Scientist: The target is a topoisomerase from Clostridiales Family XVII Incertae Sedis, possibly just one domain of it.

Its sequence is: MLEEPFAIIVEGKNDRSRLRAVIPPEIPIILTFGIPNQDRLERIRKAVRHHTVIIFTDADAAGRRIRRILREAFPDAINVYTKPGYNGVEHTPIDYISERFKRLGILECESPYFK

The starting design, a 68-residue minibinder, is: SERVKELLKMTRAEFKAFLQTMSADELRVLKAEFKEYIDEVGEDDPDIIETEIKFAMVGRRLREVEAQ

Predicted structure:
């Protein structure tokens, strides 16, 4: 088992709001605010320095570019993907998000809808 | 790869202990094997999340060994 708690990096506030529907409040969700510059990357690095990083960005060209930047900055990060047909993390079905993060161990076989 | 499939059956604790037995060269080979497996099976594979976790664990261990 990984020893550090998780932190999730997404692009914007609407993505974070979507994830918060299932992700417990104790798990930080950090925003890039689009393509992060070096100052933003350093702020993110400080925020996640004691966490196992999960990258969950959009599947479009901008999201893939952001993921490449984040993978370079956080080479040990875990990649989690949405599907192109969902039109971004913001619109990804709650059940899909729940299933992905349950496998990570964040939700631990429990759903907030049934607890 | 057959090795990746077998390693996916381990718990994360067992896998962490397994990685402690490996040299930097062995870890580089294993990391490449995981990368190739991820590219082959794609994001819809039922074990992709666990595979990505273990891939990250290999990378982290390799960085630890290289820093010694």
């Amino acid at each position: 088992m990984l020893e550090e708690p998780f932190a999730i990096i997404v692009e914007g506030k609407n993505d974070r709001s979507r994830l918060r529907a299932v992700i417990p409040p104790e798990i930080p969700i950090i925003l890039t605010f689009g393509i992060p510059n070096q100052d933003r990357l350093e702020r993110i690095r400080k925020a996640v320095r004691h966490h196992t990083v999960i990258i969950f960005t959009d599947a479009d060209a901008a999201g893939r570019r952001i993921r490449r930047i984040l993978r370079e900055a956080f080479p040990d990060a875990i990649n989690v993907y949405t599907k192109p047909g969902y039109n971004g993390v913001e619109h990804t079905p709650i059940d899909y998000i729940s299933e992905r993060f349950k496998r990570l161990g964040i939700l631990e076989c429990e759903s907030p809808y049934f607890k | 790869s057959e090795r990746v499939k077998e390693l996916l059956k381990m718990t994360r604790a067992e896998f962490k202990a397994f990685l402690q037995t490996m040299s930097a060269d062995e870890l580089r080979v294993l990391k490449a094997e995981f990368k190739e497996y991820i590219d082959e099976v794609g994001e819809d594979d039922p074990d992709i999340i666990e595979t990505e976790i273990k891939f990250a664990m290999v990378g982290r261990r390799l960085r630890e060994v290289e820093a010694q």

Where does the binder sit?

Colleague: Mainly along the target's loop and strand from Pro75 to Tyr81, the helix bearing Arg100, Arg103 and Leu104, and the acidic Glu3 and Glu4. Every structure and binding outcome here is predicted by computation, not measured.

Scientist: In the binder, loop residue Asp47 grazes target Arg103, while Arg63 on helix 4 rests against target Pro75 and forms a salt bridge with Asp76. How does binding shift, if at all, with Asp47Glu and Arg63Lys?

Colleague: It shifts downward in the prediction, with no reliable placement of the binder. Both mutations preserve charge, so side-chain geometry may matter, though either could be responsible.

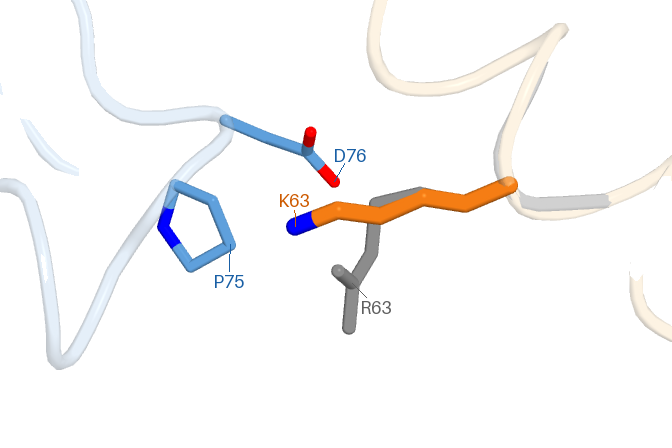
Arg63Lys laid onto the earlier pose near target Pro75 and Asp76, with the old side chain gray, the new one orange and target residues blue. In every panel, a dashed line is a polar contact in that particular model; only those that persist from model to model count as bonds in the text.

Scientist: On helix 4, Met57 touches target Leu2, and Arg60 pairs with target Glu4 while its backbone hydrogen-bonds to Asp76. In which direction do Met57Gln and Arg60Leu push binding?

Colleague: Downward, as modelled, leaving the pose uncertain. Leucine cannot form a salt bridge and glutamine is more polar than methionine, so both may contribute.

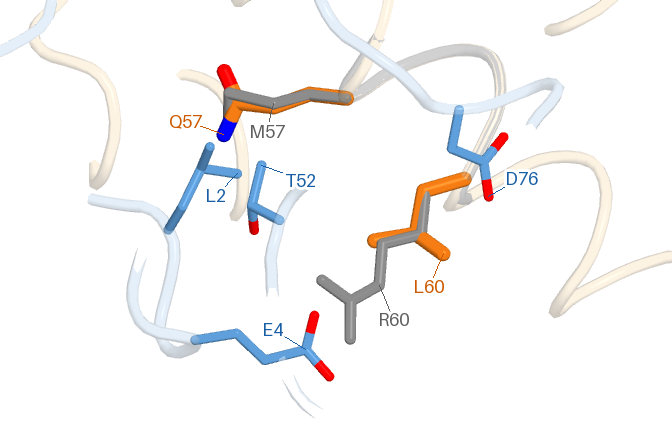
Arg60Leu and Met57Gln laid onto the earlier pose, with target Leu2, Glu4, Thr52 and Asp76.

Scientist: Ala13 on helix 2 brushes target Met1, and Glu52 on helix 4 lies against target Asn79. Which way does affinity move with Ala13Asn and Glu52Asp?

Colleague: Predicted affinity moves downward, and no dependable complex emerges. The shorter aspartate might not reach Asn79, but its effect isn't separated from that of Ala13Asn.

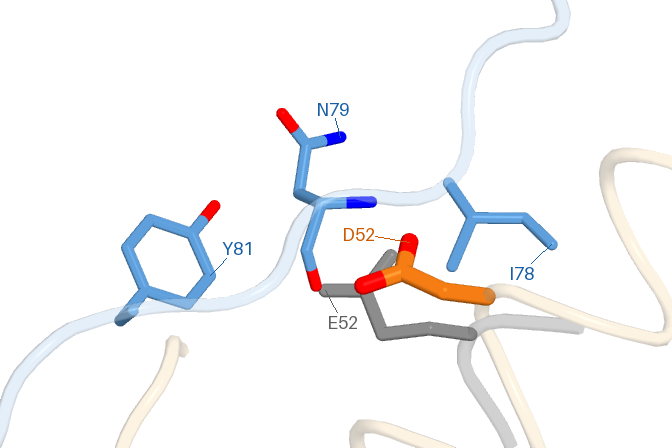
Glu52Asp beside target Ile78, Asn79 and Tyr81.

Scientist: Would the binder bind better or worse after Arg63Lys alone, at the contact with target Pro75 and Asp76?

Colleague: Worse, the prediction says, again without a trustworthy pose. Positive charge apparently isn't sufficient there; arginine's reach and broad, hydrogen-bonding tip probably count.

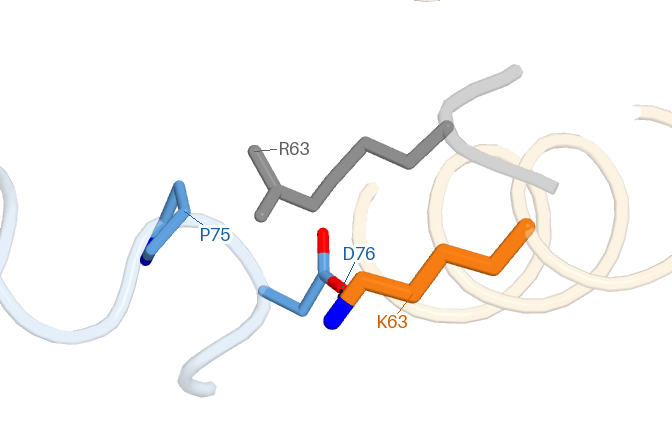
Arg63Lys with target Pro75 and Asp76.

Scientist: Ala56 on helix 4 only just meets target Asp76, Ala77 and Ile78. Does binding shift with Ala56Ser?

Colleague: It shows no real predicted shift, so the start remains the running best. Serine hydrogen-bonds to the Asp76 backbone and nestles against Ile78, but these contacts bring no evident advantage in this design.

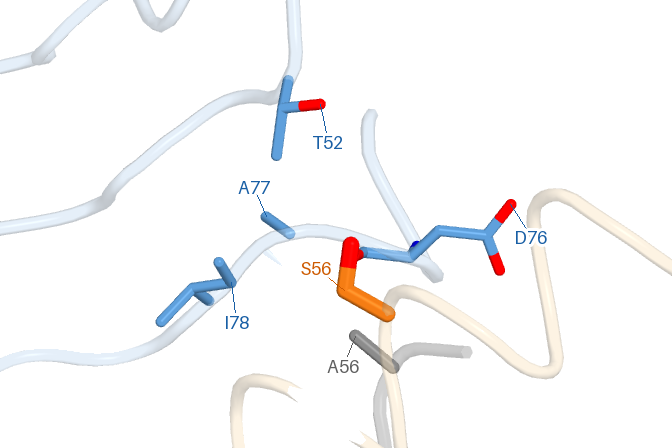
Ala56Ser among target Thr52, Asp76, Ala77 and Ile78.

Scientist: Ile49 on helix 4 sits against target Val80, Arg100, Arg103 and Leu104. Where does Ile49Pro push binding?

Colleague: Downward, by prediction, and the binder finds no convincing position. Proline likely gives up hydrophobic packing and may distort the helix.

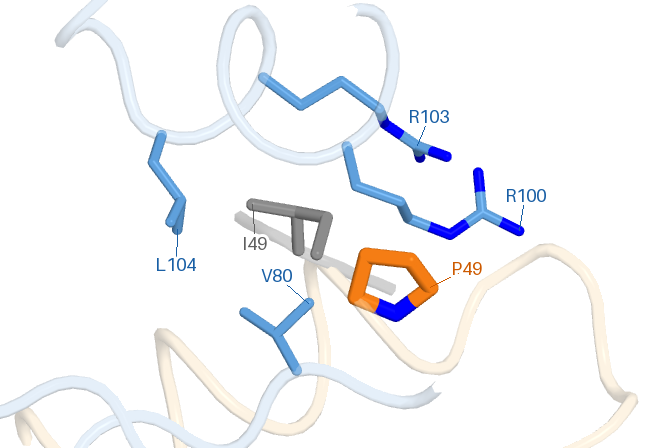
Ile49Pro with target Val80, Arg100, Arg103 and Leu104.

Scientist: Tyr37 on helix 3 has no lasting target contact. Which way does affinity move with Tyr37His plus Ile49Leu, which alters that same packing isoleucine?

Colleague: Upward, as computed, making this mutant the running best. The pose shifts, and Leu49 lies against target Arg100 and Arg103. Binder Lys31 gains a salt bridge to target Asp76, and binder Glu52 hydrogen-bonds to Tyr81 and the Asn79 backbone. Hydrogen bonds from binder Arg12 to Leu104 and binder Pro46 to Arg103 disappear. Leucine may let the helix settle differently, though neither mutation can take sole credit.

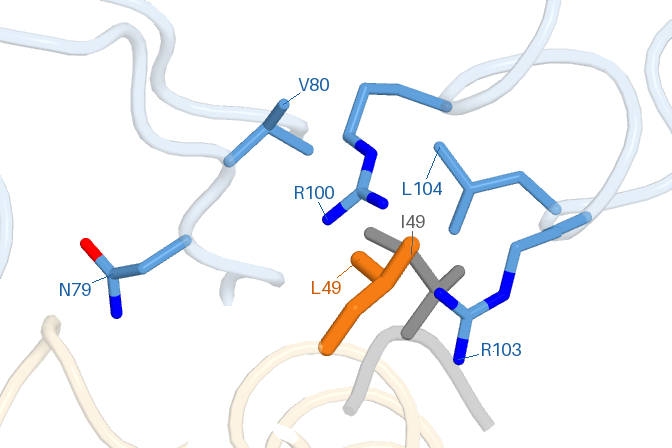
Ile49Leu with target Asn79, Val80, Arg100, Arg103 and Leu104.

Scientist: Lys54 on helix 4 makes no consistent contact with the target. Is binding better or worse after adding Lys54Gln?

Colleague: Neither; it is expected to be similar, so lysine stays. Glutamine doesn't engage the target either, which probably explains it.

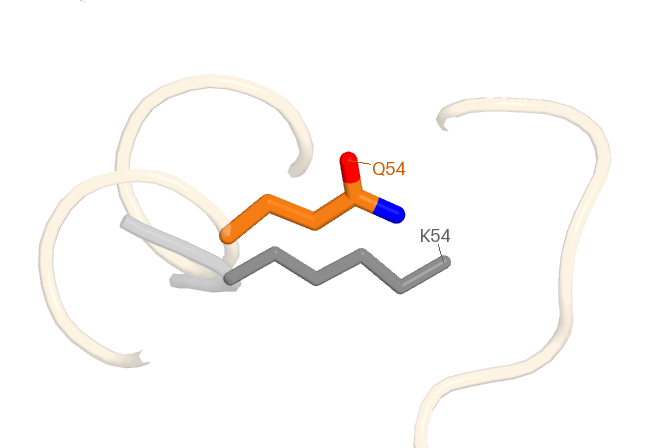
Lys54Gln, with no target residue near enough to draw.

Scientist: Glu64 on that helix also lacks a steady partner. How does binding shift, if at all, with Glu64Tyr?

Colleague: It doesn't, as modelled, and the running best stands. Binder Glu52 gains packing against target Tyr81, but the new tyrosine finds no stable contact.

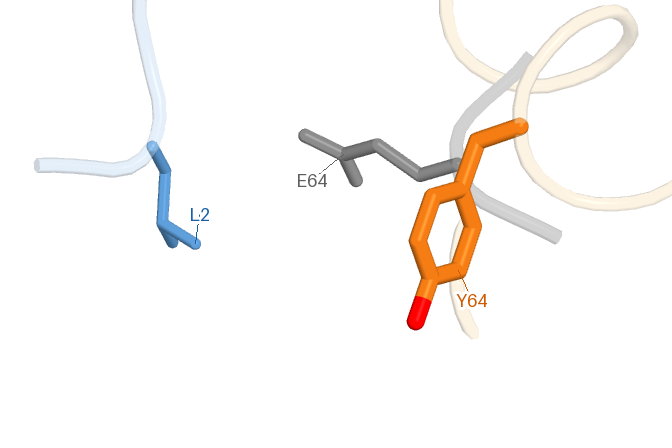
Glu64Tyr with target Leu2.

Scientist: Binder Ala56 now rests on target Ile78. In which direction does Ala56Arg push binding?

Colleague: Downward in the prediction, with no well-defined pose. Arginine is probably too bulky where the helix approaches the target so closely.

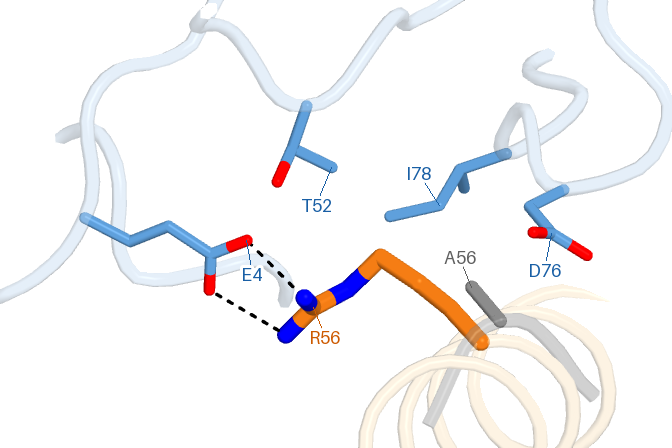
Ala56Arg with target Glu4, Thr52, Asp76 and Ile78.

Scientist: The binder's loop residue Glu43 leans on target Tyr81, and Glu50 on helix 4 skims target Arg103. Which way does affinity move with Glu43Trp and Glu50Trp?

Colleague: Computed affinity moves downward. The pose changes, with Trp43 against target Tyr81 and Pro84, and Trp50 against Lys115. Accommodating the large rings may draw the binder out of a better arrangement.

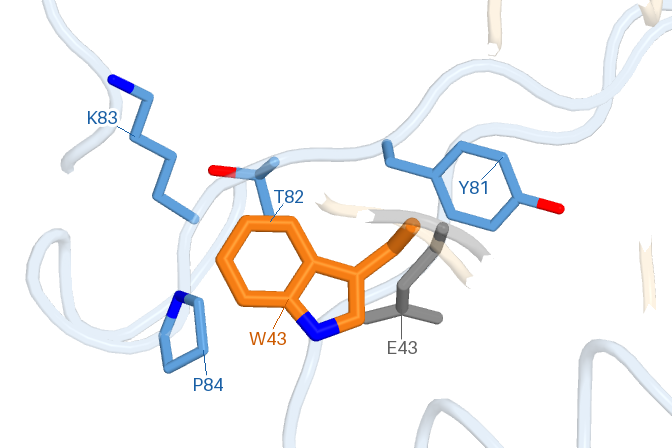
Glu43Trp near target Tyr81, Thr82, Lys83 and Pro84.

Scientist: Arg12 on helix 2 hydrogen-bonds to the backbone of target Arg103, bringing two positive charges close. Would binding be better or worse after Arg12Tyr?

Colleague: Worse, according to the prediction. Tyrosine touches target Pro112 instead, and binder Arg63 loses its packing against Asp76. The hydrogen bond seems worth more than relief from the repulsion.

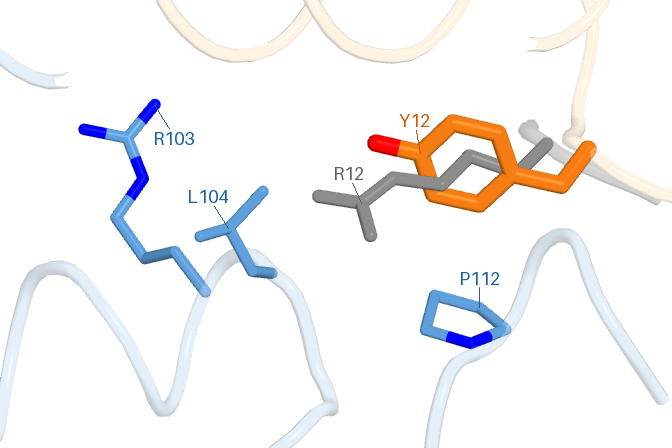
Arg12Tyr with target Arg103, Leu104 and Pro112.

Scientist: Gly59 on helix 4 hardly reaches target Asp76. Does binding shift with Gly59Ala?

Colleague: It shifts upward, as predicted by the modelling, and the mutation joins the running best. Ala59 and binder Phe55 now press against Asp76, and binder Lys35 hydrogen-bonds to the target's Pro75 backbone. Binder Glu52 loses its hydrogen bond to Tyr81, and binder Arg63 its packing against Asp76. The added methyl plausibly fills a gap and steadies the helix.

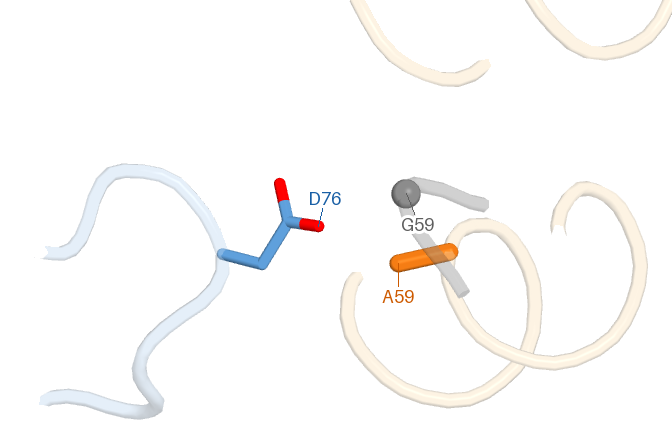
Gly59Ala beside target Asp76.

Scientist: Binder Ala56 still contacts target Ile78. Where does Ala56Ser push binding in this background?

Colleague: Upward, by prediction, so serine is kept. It stays against Ile78, and binder Glu64 picks up target Met1. These contacts don't clearly explain the gain. Since the same mutation is neutral in the starting design, its value seems to depend on the intervening changes.

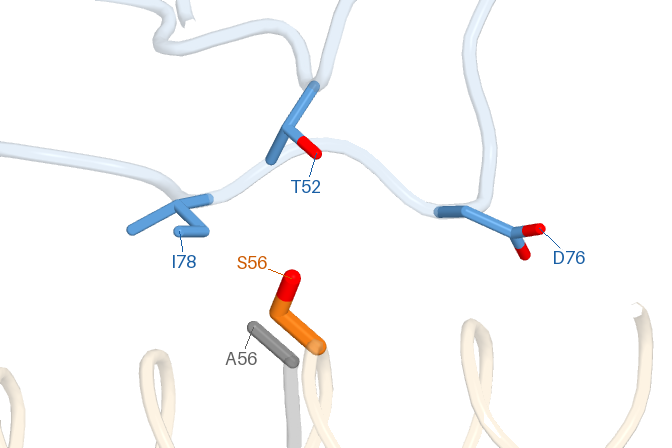
Ala56Ser with target Thr52, Asp76 and Ile78.

Scientist: Lys31 on helix 3 forms a salt bridge with target Asp76, which Phe55 on helix 4 also touches. Which way does affinity move with Lys31Tyr and Phe55Arg?

Colleague: Downward, as computed. Arg55 hydrogen-bonds to the target backbone at Pro75 and Ala77, but Tyr31 merely brushes Pro75. Its salt bridge goes, as do those from binder Asp39 to target Arg71 and binder Arg60 to target Glu3. The new hydrogen bonds probably can't repay those losses.

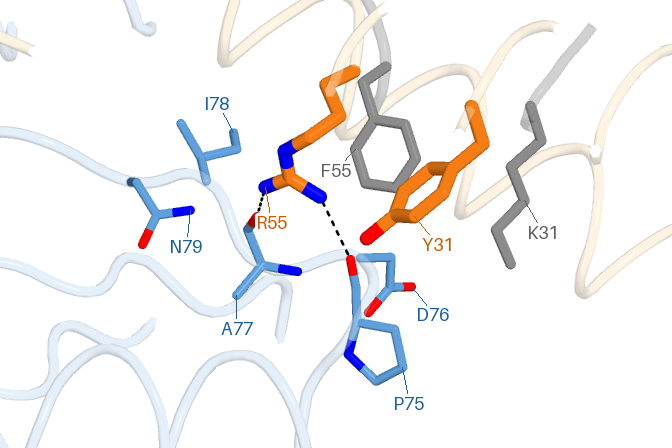
Phe55Arg and Lys31Tyr along target Pro75 through Asn79.

Scientist: Binder Leu49 lies against target Arg100 and Arg103. Is binding better or worse after Leu49Phe?

Colleague: Far worse, in the prediction. Phenylalanine keeps both contacts and adds Leu104, while binder Glu64 leaves Met1. That hardly explains so large a drop; perhaps a rigid ring fits poorly where a branched aliphatic chain sits comfortably.

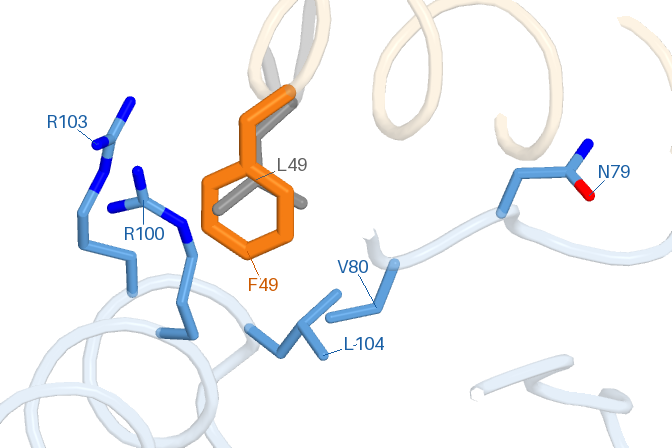
Leu49Phe with target Asn79, Val80, Arg100, Arg103 and Leu104.

Scientist: Binder Phe55 and Ala59 both rest against target Asp76. How does binding shift, if at all, with Phe55Tyr and Ala59Pro?

Colleague: Modelled binding shifts downward. Tyr55 only grazes target Arg71, and Pro59 skims Pro75 and Asp76. Binder Lys31 and Asp39 lose their salt bridges, although binder Lys16 gains one with Glu3. Proline within the helix is a likely culprit, but the tyrosine may contribute.

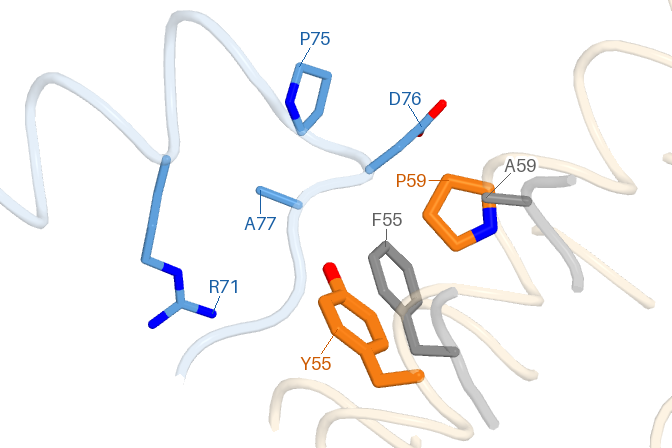
Phe55Tyr and Ala59Pro with target Arg71, Pro75, Asp76 and Ala77.

Scientist: Binder Glu50 lightly touches target Arg103, and Phe55 remains against target Asp76. In which direction do Glu50Gln and Phe55His push binding?

Colleague: Upward, by prediction, and both are kept. Gln50 still just brushes Arg103, and His55 only grazes Pro75 and Asp76. Binder Arg60 gains packing against Glu3, while binder Glu64 loses Met1. A smaller, polar ring may suit the acidic loop, but the contacts explain little and neither mutation is isolated.

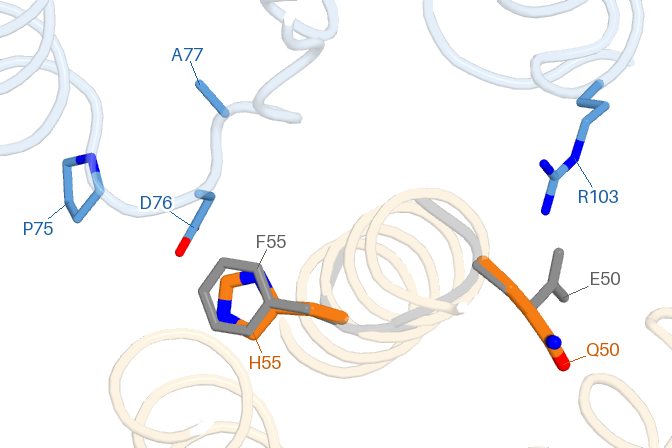
Phe55His and Glu50Gln with target Pro75, Asp76, Ala77 and Arg103.

Scientist: Which design is best overall?

Colleague: That mutant, which is predicted to bind far better than the start and has a confidently modelled interface. It carries Tyr37His, Ile49Leu, Glu50Gln, Phe55His, Ala56Ser and Gly59Ala.

Its sequence is: SERVKELLKMTRAEFKAFLQTMSADELRVLKAEFKEHIDEVGEDDPDILQTEIKHSMVARRLREVEAQ

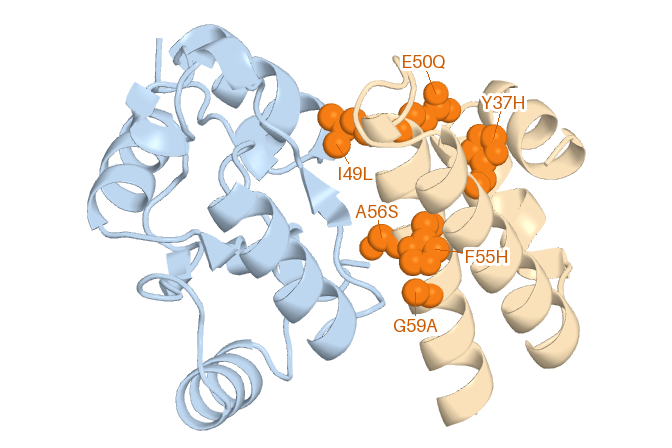
The whole final complex, with the target pale blue, the binder pale orange and side chains that differ from the start as orange spheres.

Scientist: So what does this target want from a binder?

Colleague: The predictions favor a closely fitting helix 4 with modest side chains. That means aliphatic Leu49 against target Arg100 and Arg103, Ile53 against target Leu104, and small Ser56 and Ala59 facing target Ile78 and Asp76. Binder Glu52 hydrogen-bonds to target Asn79, and the polar Gln50 and His55 are favored as a pair.

Around that core, they favor complementary charges: binder Lys31 and Arg63 at target Asp76, with Arg63 also reaching Glu4, and binder Asp39 and Glu43 at target Arg71 and Arg64, respectively. Binder Arg12 holds the target's Arg103 backbone, and binder Arg60 lies against Glu3. The mutations at binder positions 54 and 64 matter little.

They disfavor proline or phenylalanine at binder position 49, arginine at 56, tyrosine at 12 and even lysine at 63. Less certainly, since the evidence comes from paired mutations, they disfavor proline at 59, tryptophans at 43 and 50, shortening Glu52, and removing the charge from Lys31 or Arg60.